Interviewer: How does an antibody grip a surface where lysines and asparagines mingle with a few aromatic and aliphatic side chains? That is the problem at this site on the thiol-disulfide oxidoreductase DCC from Alphaproteobacteria.

The target sequence is: MKIFYDNKCNICSKEIQFYKKRNIKSIEWIGIHNNTEKLNKANISKESSLKEIHIIDENNNVYKGVDAFIVLWKNFKYFRYLAIIINFYPIKILAKFAYKIFAKYRFKKLYKFN

The starting antibody Fv is: VH: EVQLVESGGGLIQPGGSLRLSCAASGLTVSDSYMSWVRQAPGKGLEWVSVIDNDGSTNYADSVKGRFTISRDNSKNTLYLQMNSLRAEDTAVYYCAREDDPLNSWGQGTLVTVSS VL: DIQMTQSPSSLSASVGDRVTITCQASQDIERFGNWYQQKPGKAPKLLIYDAKNLYTGVPSRFSGSGSGTDFTFTISSLQPEDIATYYCQQGYNTPYTFGQGTRLEIK

Predicted complex (target, then binder):
């Protein structure tokens, strides 16, 4: 499993360090600013990867946003239960909406794309 | 206020070693995307190396295997260990903090590699 | 590595003139072109990031545009303190390569 993260964003990097310390399963943690060739192979622009989290599973399926977090959380002892709860259809829709708002504000604060 | 102060530059013979230091205040080096950039006299800027807040490092091909970026969190200091120095390594060396959206540079330290 | 080809290499202009510098990347770098100012004996200063965004404290006479491979930096009304060398840089992928620089002088 490959996880693309913003390795120039302090908040993002601290979140990733939180998961790295608790991860029991081997995950490839890929800093976006050093590895655009890996993004290009997956047909993901750097701009898109900075707007929201992207994950590629072992089968080369691409997940983003809340769906990516659900896939990530399934690899952890306690977070897998959070993944089950959030994956429930009504809750997932609410989570996607909340994440879209958060990601929009974070992205505009850091990168100011139109 | 962020301040980055480079030190450790000087005159060294080819094949020698030198360690540059970048003392930081107003930021935490272990939480930051920190880089070294150099400029040969009368020439343009050349990116040298980076260390991210996870401790992952990257190097320009021209210095790979000879230079090592590191940090000492207790001293809040970034280092560049330069081994097997060559005349083409002669430059002013800048340290920089490049956390998005933040960008800060030191004043530079001169390294001269000459017989 | 991504090459950044900057033009012109030097430029002379009068106070009040509009000054334009261009930079071409050897591959698509999306919107991740940056512009730096460097005065003699000083460290570079970031002016423009991600093609068009002014860095904190940068005067509004400085602007940037572009995407993909072609990037443009403009000073709308040249001031005496703008004498410097200007560098473009790609911020797309390490190594973060710079252009050759443009030396700007006042007539």
């Amino acid at each position: 499993m490959k996880i693309f993260y913003d390795n120039k964003c302090n908040i993002c990097s601290k979140e990733i360090q939180f998961y790295k310390k608790r991860n029991i399963k081997s995950i490839e943690w890929i800093g976006i600013h050093n590895n655009t060739e890996k993004l290009n192979k997956a047909n993901i622009s750097k701009e898109s990867s900075l707007k929201e989290i992207h994950i590629i599973d072992e089968n080369n399926n691409v997940y983003k946003g809340v769906d990516a977090f659900i896939v990530l959380w399934k690899n952890f002892k306690y977070f897998r239960y959070l993944a089950i709860i959030i994956n429930f259809y009504p809750i997932k829709i609410l989570a996607k909406f909340a994440y879209k708002i958060f990601a929009k504000y974070r992205f505009k604060k850091l990168y100011k794309f139109n | 206020e962020v301040q980055l102060v480079e030190s450790g530059g000087g005159l060294i013979q080819p094949g020698g070693s030198l360690r540059l230091s970048c003392a930081a205040s107003g930021l935490t080096v272990s939480d930051s995307y920190m880089s070294w950039v150099r400029q040969a006299p009368g020439k343009g800027l050349e990116w040298v190396s980076v260390i991210d807040n996870d401790g992952s490092t990257n190097y320009a091909d021209s210095v790979k295997g000879r230079f090592t970026i590191s940090r000492d969190n207790s001293k809040n200091t970034l280092y560049l260990q330069m081994n097997s120095l060559r005349a083409e390594d002669t430059a002013v060396y800048y340290c920089a903090r490049e956390d998005d959206p933040l960008n800060s540079w030191g004043q530079g330290t001169l390294v001269t590699v000459s017989s | 590595d991504i090459q950044m080809t900057q033009s012109p290499s030097s430029l002379s202009a009068s106070v009040g003139d509009r000054v334009t510098i261009t930079c071409q990347a050897s591959q698509d770098i999306e919107r991740f072109g940056n512009w730096y100012q460097q005065k003699p004996g000083k460290a570079p200063k970031l002016l423009i990031y991600d093609a068009k965004n002014l860095y904190t404290g940068v005067p509004s006479r400085f602007s940037g545009s572009g995407s993909g491979t072609d990037f443009t930096f403009t000073i709308s009304s040249l001031q005496p303190e703008d004498i410097a060398t200007y560098y473009c840089q790609q911020g797309y992928n390490t190594p973060y390569t710079f252009g050759q620089g443009t030396r700007l002088e006042i007539k």

Designer: Every structure and binding effect here comes from computation, not experiment. Numbering runs sequentially along each chain. Antibody residues carry VH or VL, and all others are the target's. Each trial modifies the parent sequence, the best so far, which stays unless a variant beats it.

Interviewer: In VH S32T+Y33K, VH Ser32 grazes Asn10, while VH Tyr33 rests on Lys8 and hydrogen-bonds to Asn34. Should I expect a boost in binding?

Designer: No, expect a steep decline, with no reliable pose. A lysine beside Lys8 might be repelled, though the replacements are not separated.

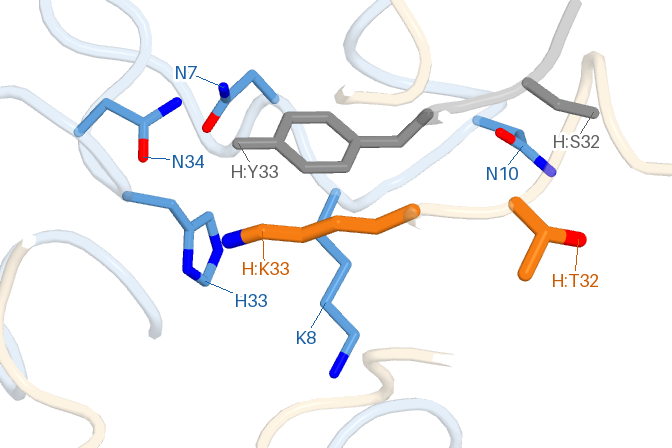
VH Y33K and S32T near Lys8, Asn10 and Asn34, with old side chains gray, new ones orange and target residues blue. In every panel, a dashed line is a polar contact in that particular model; the text counts only contacts that most of the models share.

Interviewer: VH Y33H + VL F32Y changes that tyrosine and VL Phe32, which lies against Lys46, Glu47, Leu50 and Phe113. Does the binder become less sticky?

Designer: Yes, far less, the prediction says. Both replacements keep a ring, yet no trustworthy pose emerges to explain the loss.

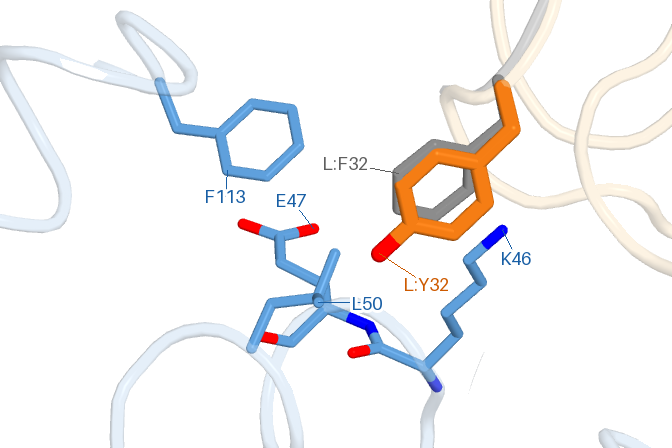
VL F32Y laid onto the earlier pose, beside Lys46, Glu47, Leu50 and Phe113.

Interviewer: VH Asn53 skims Asn10 and Ser13; VL Tyr96 contacts Lys8 and hydrogen-bonds to the His33 backbone. Is binding lower or higher after VH N53Q + VL Y96L?

Designer: Neither; it is predicted to be essentially the same. VH Gln53 meets Ser13 and bonds to the Lys8 backbone, while VL Leu96 loses steady contact. Gain and loss may cancel.

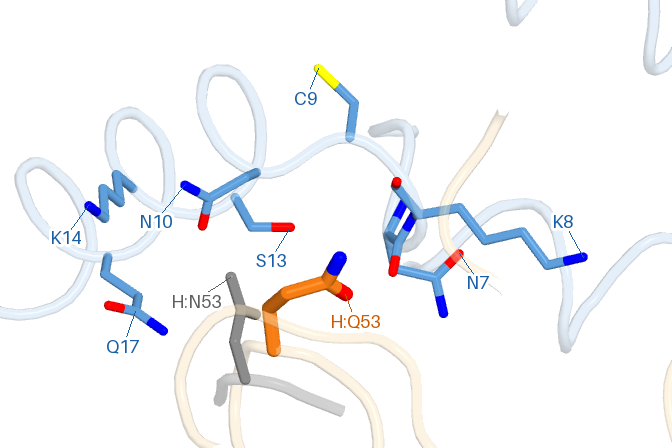
VH N53Q near Lys8, Asn10 and Ser13.

Interviewer: VL F32S+T94R replaces the phenylalanine against Lys46 and Leu50, and a threonine that bonds backbone to backbone with His33. Is a boost likely?

Designer: No, expect a large decline, without a credible pose. Losing the ring could leave a gap, or arginine could be too bulky.

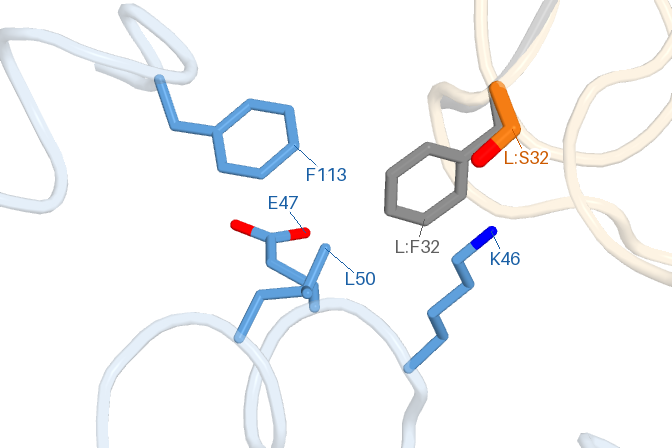
VL F32S laid onto the earlier pose, facing Lys46, Glu47, Leu50 and Phe113.

Interviewer: VH Glu98 and VH Asp99 only brush Lys8. VH Asp100 contacts and hydrogen-bonds to Lys8 and Tyr111, but lies near the like-charged Asp6. Does VH E98D+D99K+D100S make the binder less sticky?

Designer: No, it is predicted to be stickier, and becomes the parent sequence. VH Asp98 forms a salt bridge with Lys8, VH Lys99 lies against Phe113, and VH Ser100 touches Tyr111. A better-placed acid and less repulsion from Asp6 plausibly outweigh lost contacts with Leu110 and Lys112.

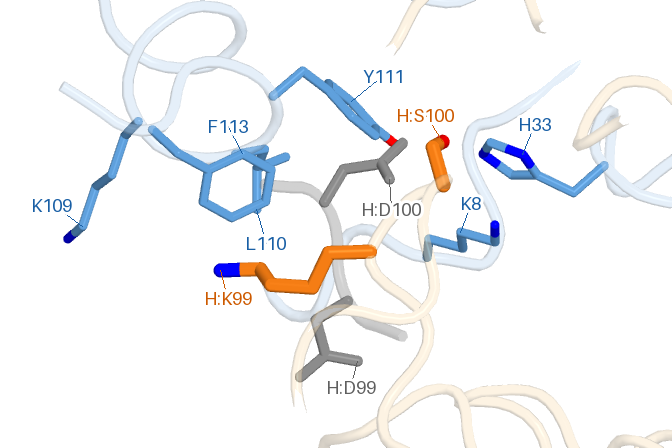
VH D100S and D99K near Lys8, Tyr111 and Phe113, with the old binder laid onto the new pose.

Interviewer: VL Arg31 now has a salt bridge with Glu47, and VL Asn53 hardly reaches Lys112. Is binding lower or higher after VL R31L+N53K?

Designer: Lower, by prediction. VL Leu31 touches Glu47 but cannot pair with its charge, and VL Lys53 puts a positive charge near Lys112. Either could hurt.

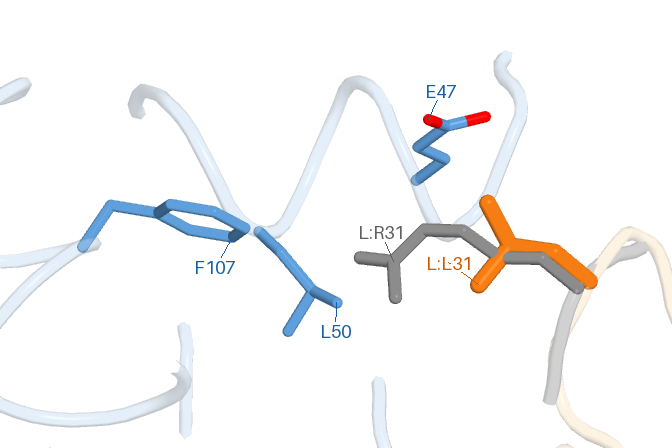
VL R31L near Glu47, Leu50 and Phe107.

Interviewer: VH Asn53 now leans on Lys8, and VL Thr94 on Asn34. Should I expect VH N53I + VL T94I to boost binding?

Designer: Yes, a boost is likely, and this becomes the parent sequence. VH Ile53 spreads across Lys8, Asn10 and Ser13, while VL Ile94 stays against Asn34. VH Asp31 gains a salt bridge with Lys14, though VH Asp54 loses hydrogen bonds. The broader packing may explain the gain.

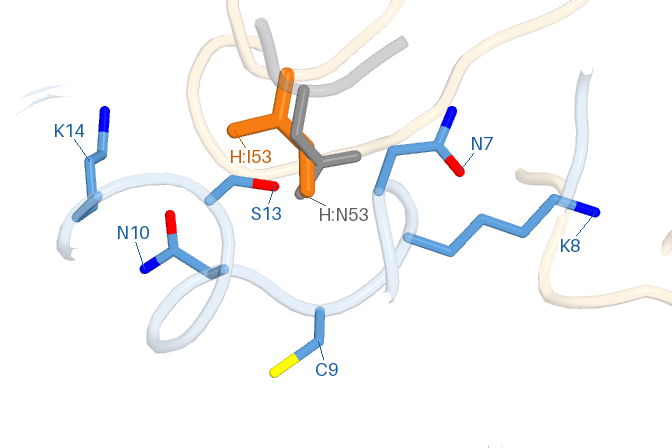
VH N53I beside Lys8, Asn10, Ser13 and Lys14.

Interviewer: Take VH D54F + VL L54A+Y92M. VH Asp54 pairs with Lys20 and touches Gln17; VL Leu54 grazes Phe113; VL Tyr92 lies along Thr36 and Lys46 and hydrogen-bonds to Asn40. Is the variant less sticky?

Designer: Yes, much less in the model, with no dependable pose. Removing a salt bridge and a well-connected tyrosine together may be too costly.

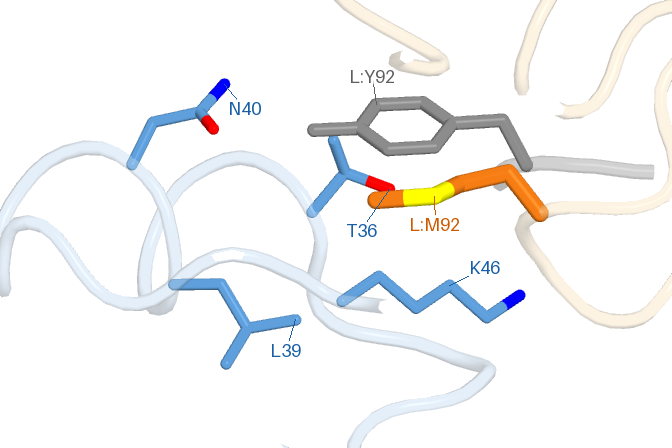
VL Y92M near Thr36, Leu39, Asn40 and Lys46.

Interviewer: VL Y92F+N93F changes that tyrosine and its neighbor, which hydrogen-bonds to Asn35 and Thr36. Is binding lower or higher?

Designer: Predicted binding is lower. VL Phe92 keeps its packing but loses the Asn40 bond, and VL Phe93 rests on Thr36 and Glu37 without hydrogen bonds. This patch seems to need polar partners.

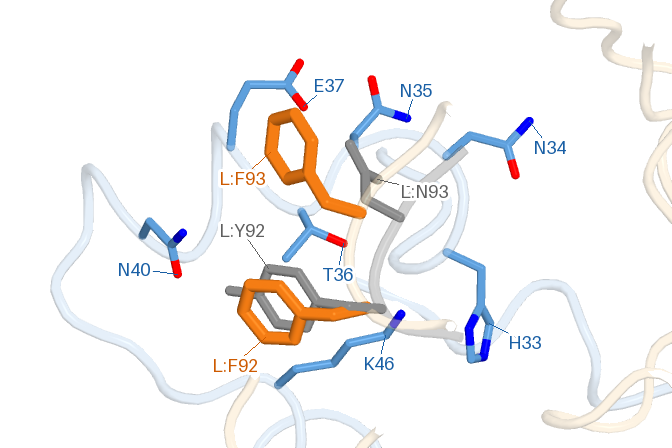
VL Y92F and N93F near Asn35, Thr36, Glu37, Asn40 and Lys46.

Interviewer: VH Tyr33 contacts Lys8 and bonds to Asn34; VL Tyr96 bonds to the His33 backbone. Should VH Y33E + VL Y96M boost binding?

Designer: No, expect a sharp decline. VH Glu33 forms a salt bridge with Lys8 but leaves Asn34, VL Met96 has no lasting contact, and the Lys14 salt bridge disappears. One new ion pair apparently cannot cover those losses.

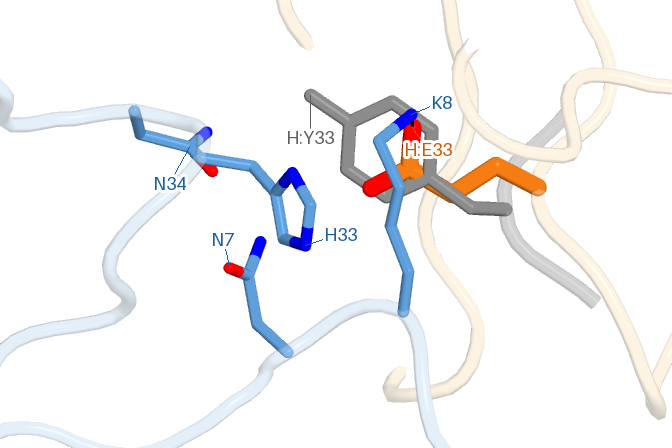
VH Y33E near Asn7, Lys8, His33 and Asn34.

Interviewer: VH D31P + VL Y96A removes the aspartate that touches Asn10 and pairs with Lys14, plus the tyrosine bonded to His33. Does stickiness fall?

Designer: No, it is modelled as about equally sticky. VH Pro31 makes a backbone hydrogen bond to Asn10, and VL Ala96 loses contact. Neither original side chain looks essential.

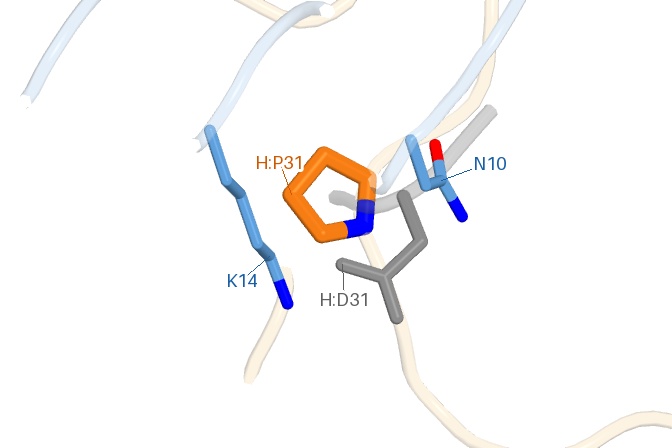
VH D31P beside Asn10 and Lys14.

Interviewer: VH Asn58 skims Asn34 and VH Asn103 skims Phe113. Framework residue VL Tyr49 lies against Phe113 and bonds to its backbone. Is binding lower or higher after VH N58S+N103L + VL Y49R?

Designer: Lower, as computed. VH Ser58 remains marginal, VH Leu103 makes no steady contact, and VL Arg49 touches Tyr111 instead. VH Lys99 and VL Thr56 also let go of Phe113, suggesting that the hold on this residue matters.

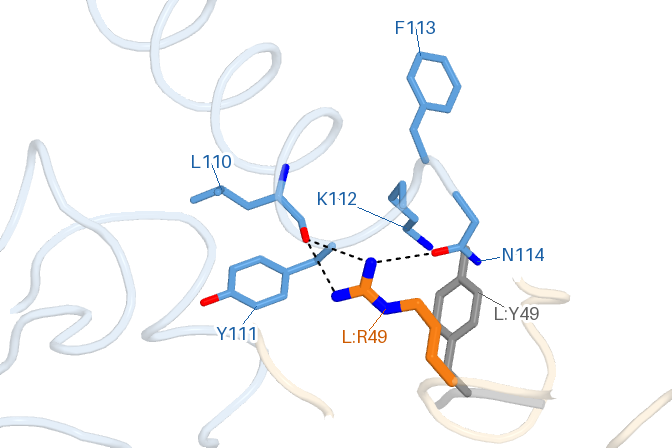
VL Y49R near Tyr111, Lys112 and Phe113.

Interviewer: In VH S30Y + VL L54V+I94M, the old residues respectively graze Lys14, graze Phe113 and rest on Asn34. Should I expect a boost?

Designer: No, expect a decline. VH Tyr30 finds no steady partner, while VL Val54 and VL Met94 keep similar contacts. Gains and losses elsewhere leave the cause unclear.

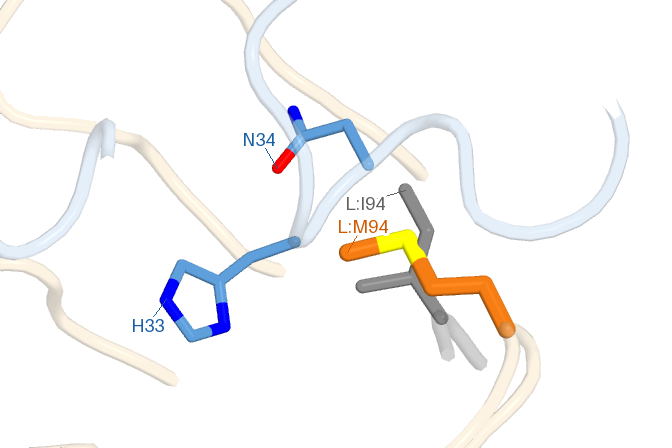
VL I94M beside His33 and Asn34.

Interviewer: VL R31K+N53P changes the arginine paired with Glu47 and the asparagine at the edge of Lys112. Is the binder less sticky?

Designer: No, predicted stickiness is about equal. VL Lys31 preserves the salt bridge, and VL Pro53 gives up only a marginal contact. Either positive side chain seems to serve Glu47.

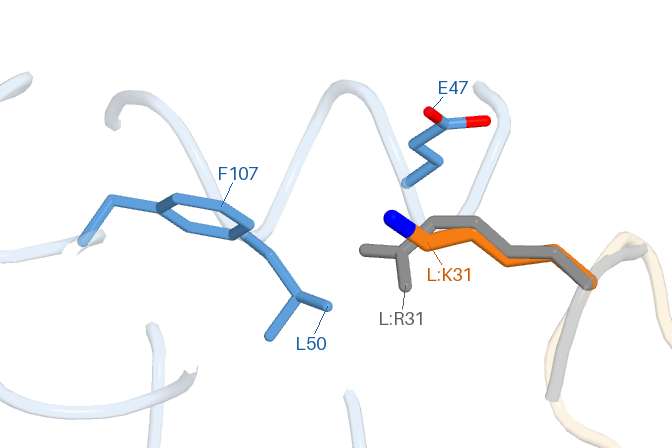
VL R31K near Glu47, Leu50 and Phe107.

Interviewer: VH Tyr33 still spans Lys8 and Asn34, and VL Ile94 touches Asn34. Is binding lower or higher after VH Y33S + VL I94T?

Designer: Higher, the prediction says, so this becomes the parent sequence. VH Ser33 keeps the Lys8 contact, and the restored VL Thr94 keeps Asn34. VH Asp52 gains a salt bridge with Lys8, and VH Ile53 a backbone bond with Asn7. Serine may let that loop settle closer where lysine, histidine and glutamate do not, but none is tested alone.

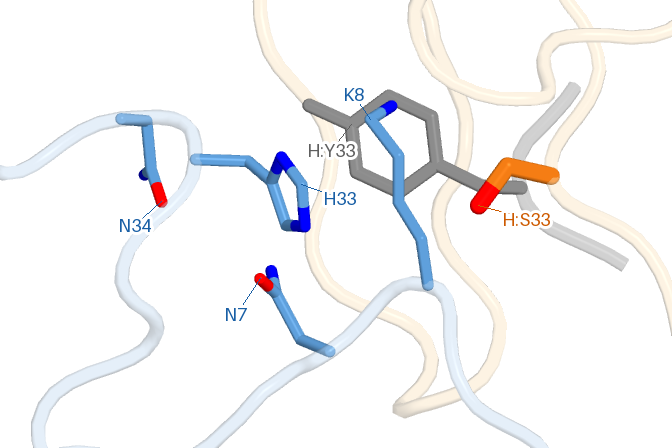
VH Y33S near Asn7, Lys8, His33 and Asn34.

Interviewer: VH Ser100 now only brushes Lys8, and VL Arg31 only brushes Glu47. Should I expect VH S100D + VL R31Y to boost binding?

Designer: No, expect a decline, although VH Asp100 touches Lys8 and pairs with Lys46, and VL Tyr31 rests on Glu47. The contacts do not explain it; stripping water from the acid, or losing the positive charge near Glu47, might.

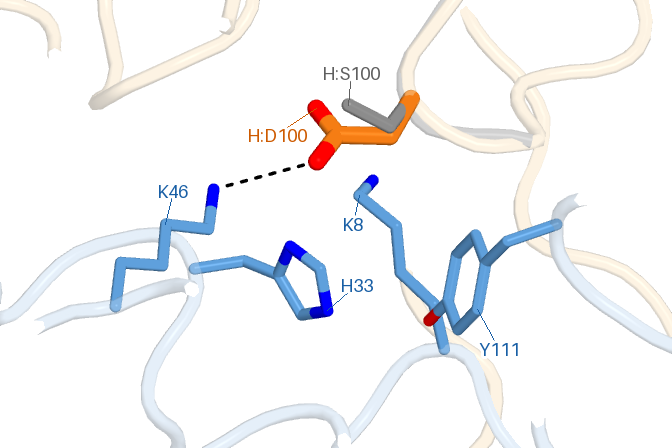
VH S100D near Lys8, His33, Lys46 and Tyr111.

Interviewer: Which design comes out best?

Designer: The one carrying VH Y33S+N53I+E98D+D99K+D100S, with VL back at its starting sequence. It is predicted to bind far better than the start, with a confidently modelled interface.

Its sequence is: VH: EVQLVESGGGLIQPGGSLRLSCAASGLTVSDSSMSWVRQAPGKGLEWVSVIDIDGSTNYADSVKGRFTISRDNSKNTLYLQMNSLRAEDTAVYYCARDKSPLNSWGQGTLVTVSS VL: DIQMTQSPSSLSASVGDRVTITCQASQDIERFGNWYQQKPGKAPKLLIYDAKNLYTGVPSRFSGSGSGTDFTFTISSLQPEDIATYYCQQGYNTPYTFGQGTRLEIK

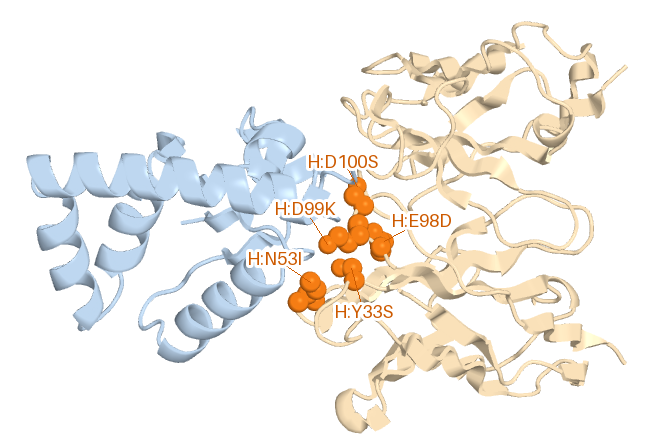
The final complex, with the target pale blue, the binder pale orange and side chains differing from the start as orange spheres.

Interviewer: What does this target want from a binder?

Designer: The predictions favor acids at VH 52 and 98 around Lys8, small serines at VH 33 and 100, and isoleucine at VH 53 across Lys8 to Ser13. They favor keeping VL Phe32 against Lys46, Glu47 and Leu50, the hydrogen-bonding VL Tyr92 and VL Asn93 at Asn35, Thr36 and Asn40, and VL Tyr49 with VH Lys99 on Phe113. VL 31 suits a positive side chain, while VH 31 and VL 96 appear tolerant.

Since replacements come in groups, these preferences are inferences. The predictions argue against long charged side chains at VH 33, lysine facing Lys112, and trading the polar groups of VL 92 and 93 for bare hydrophobic rings.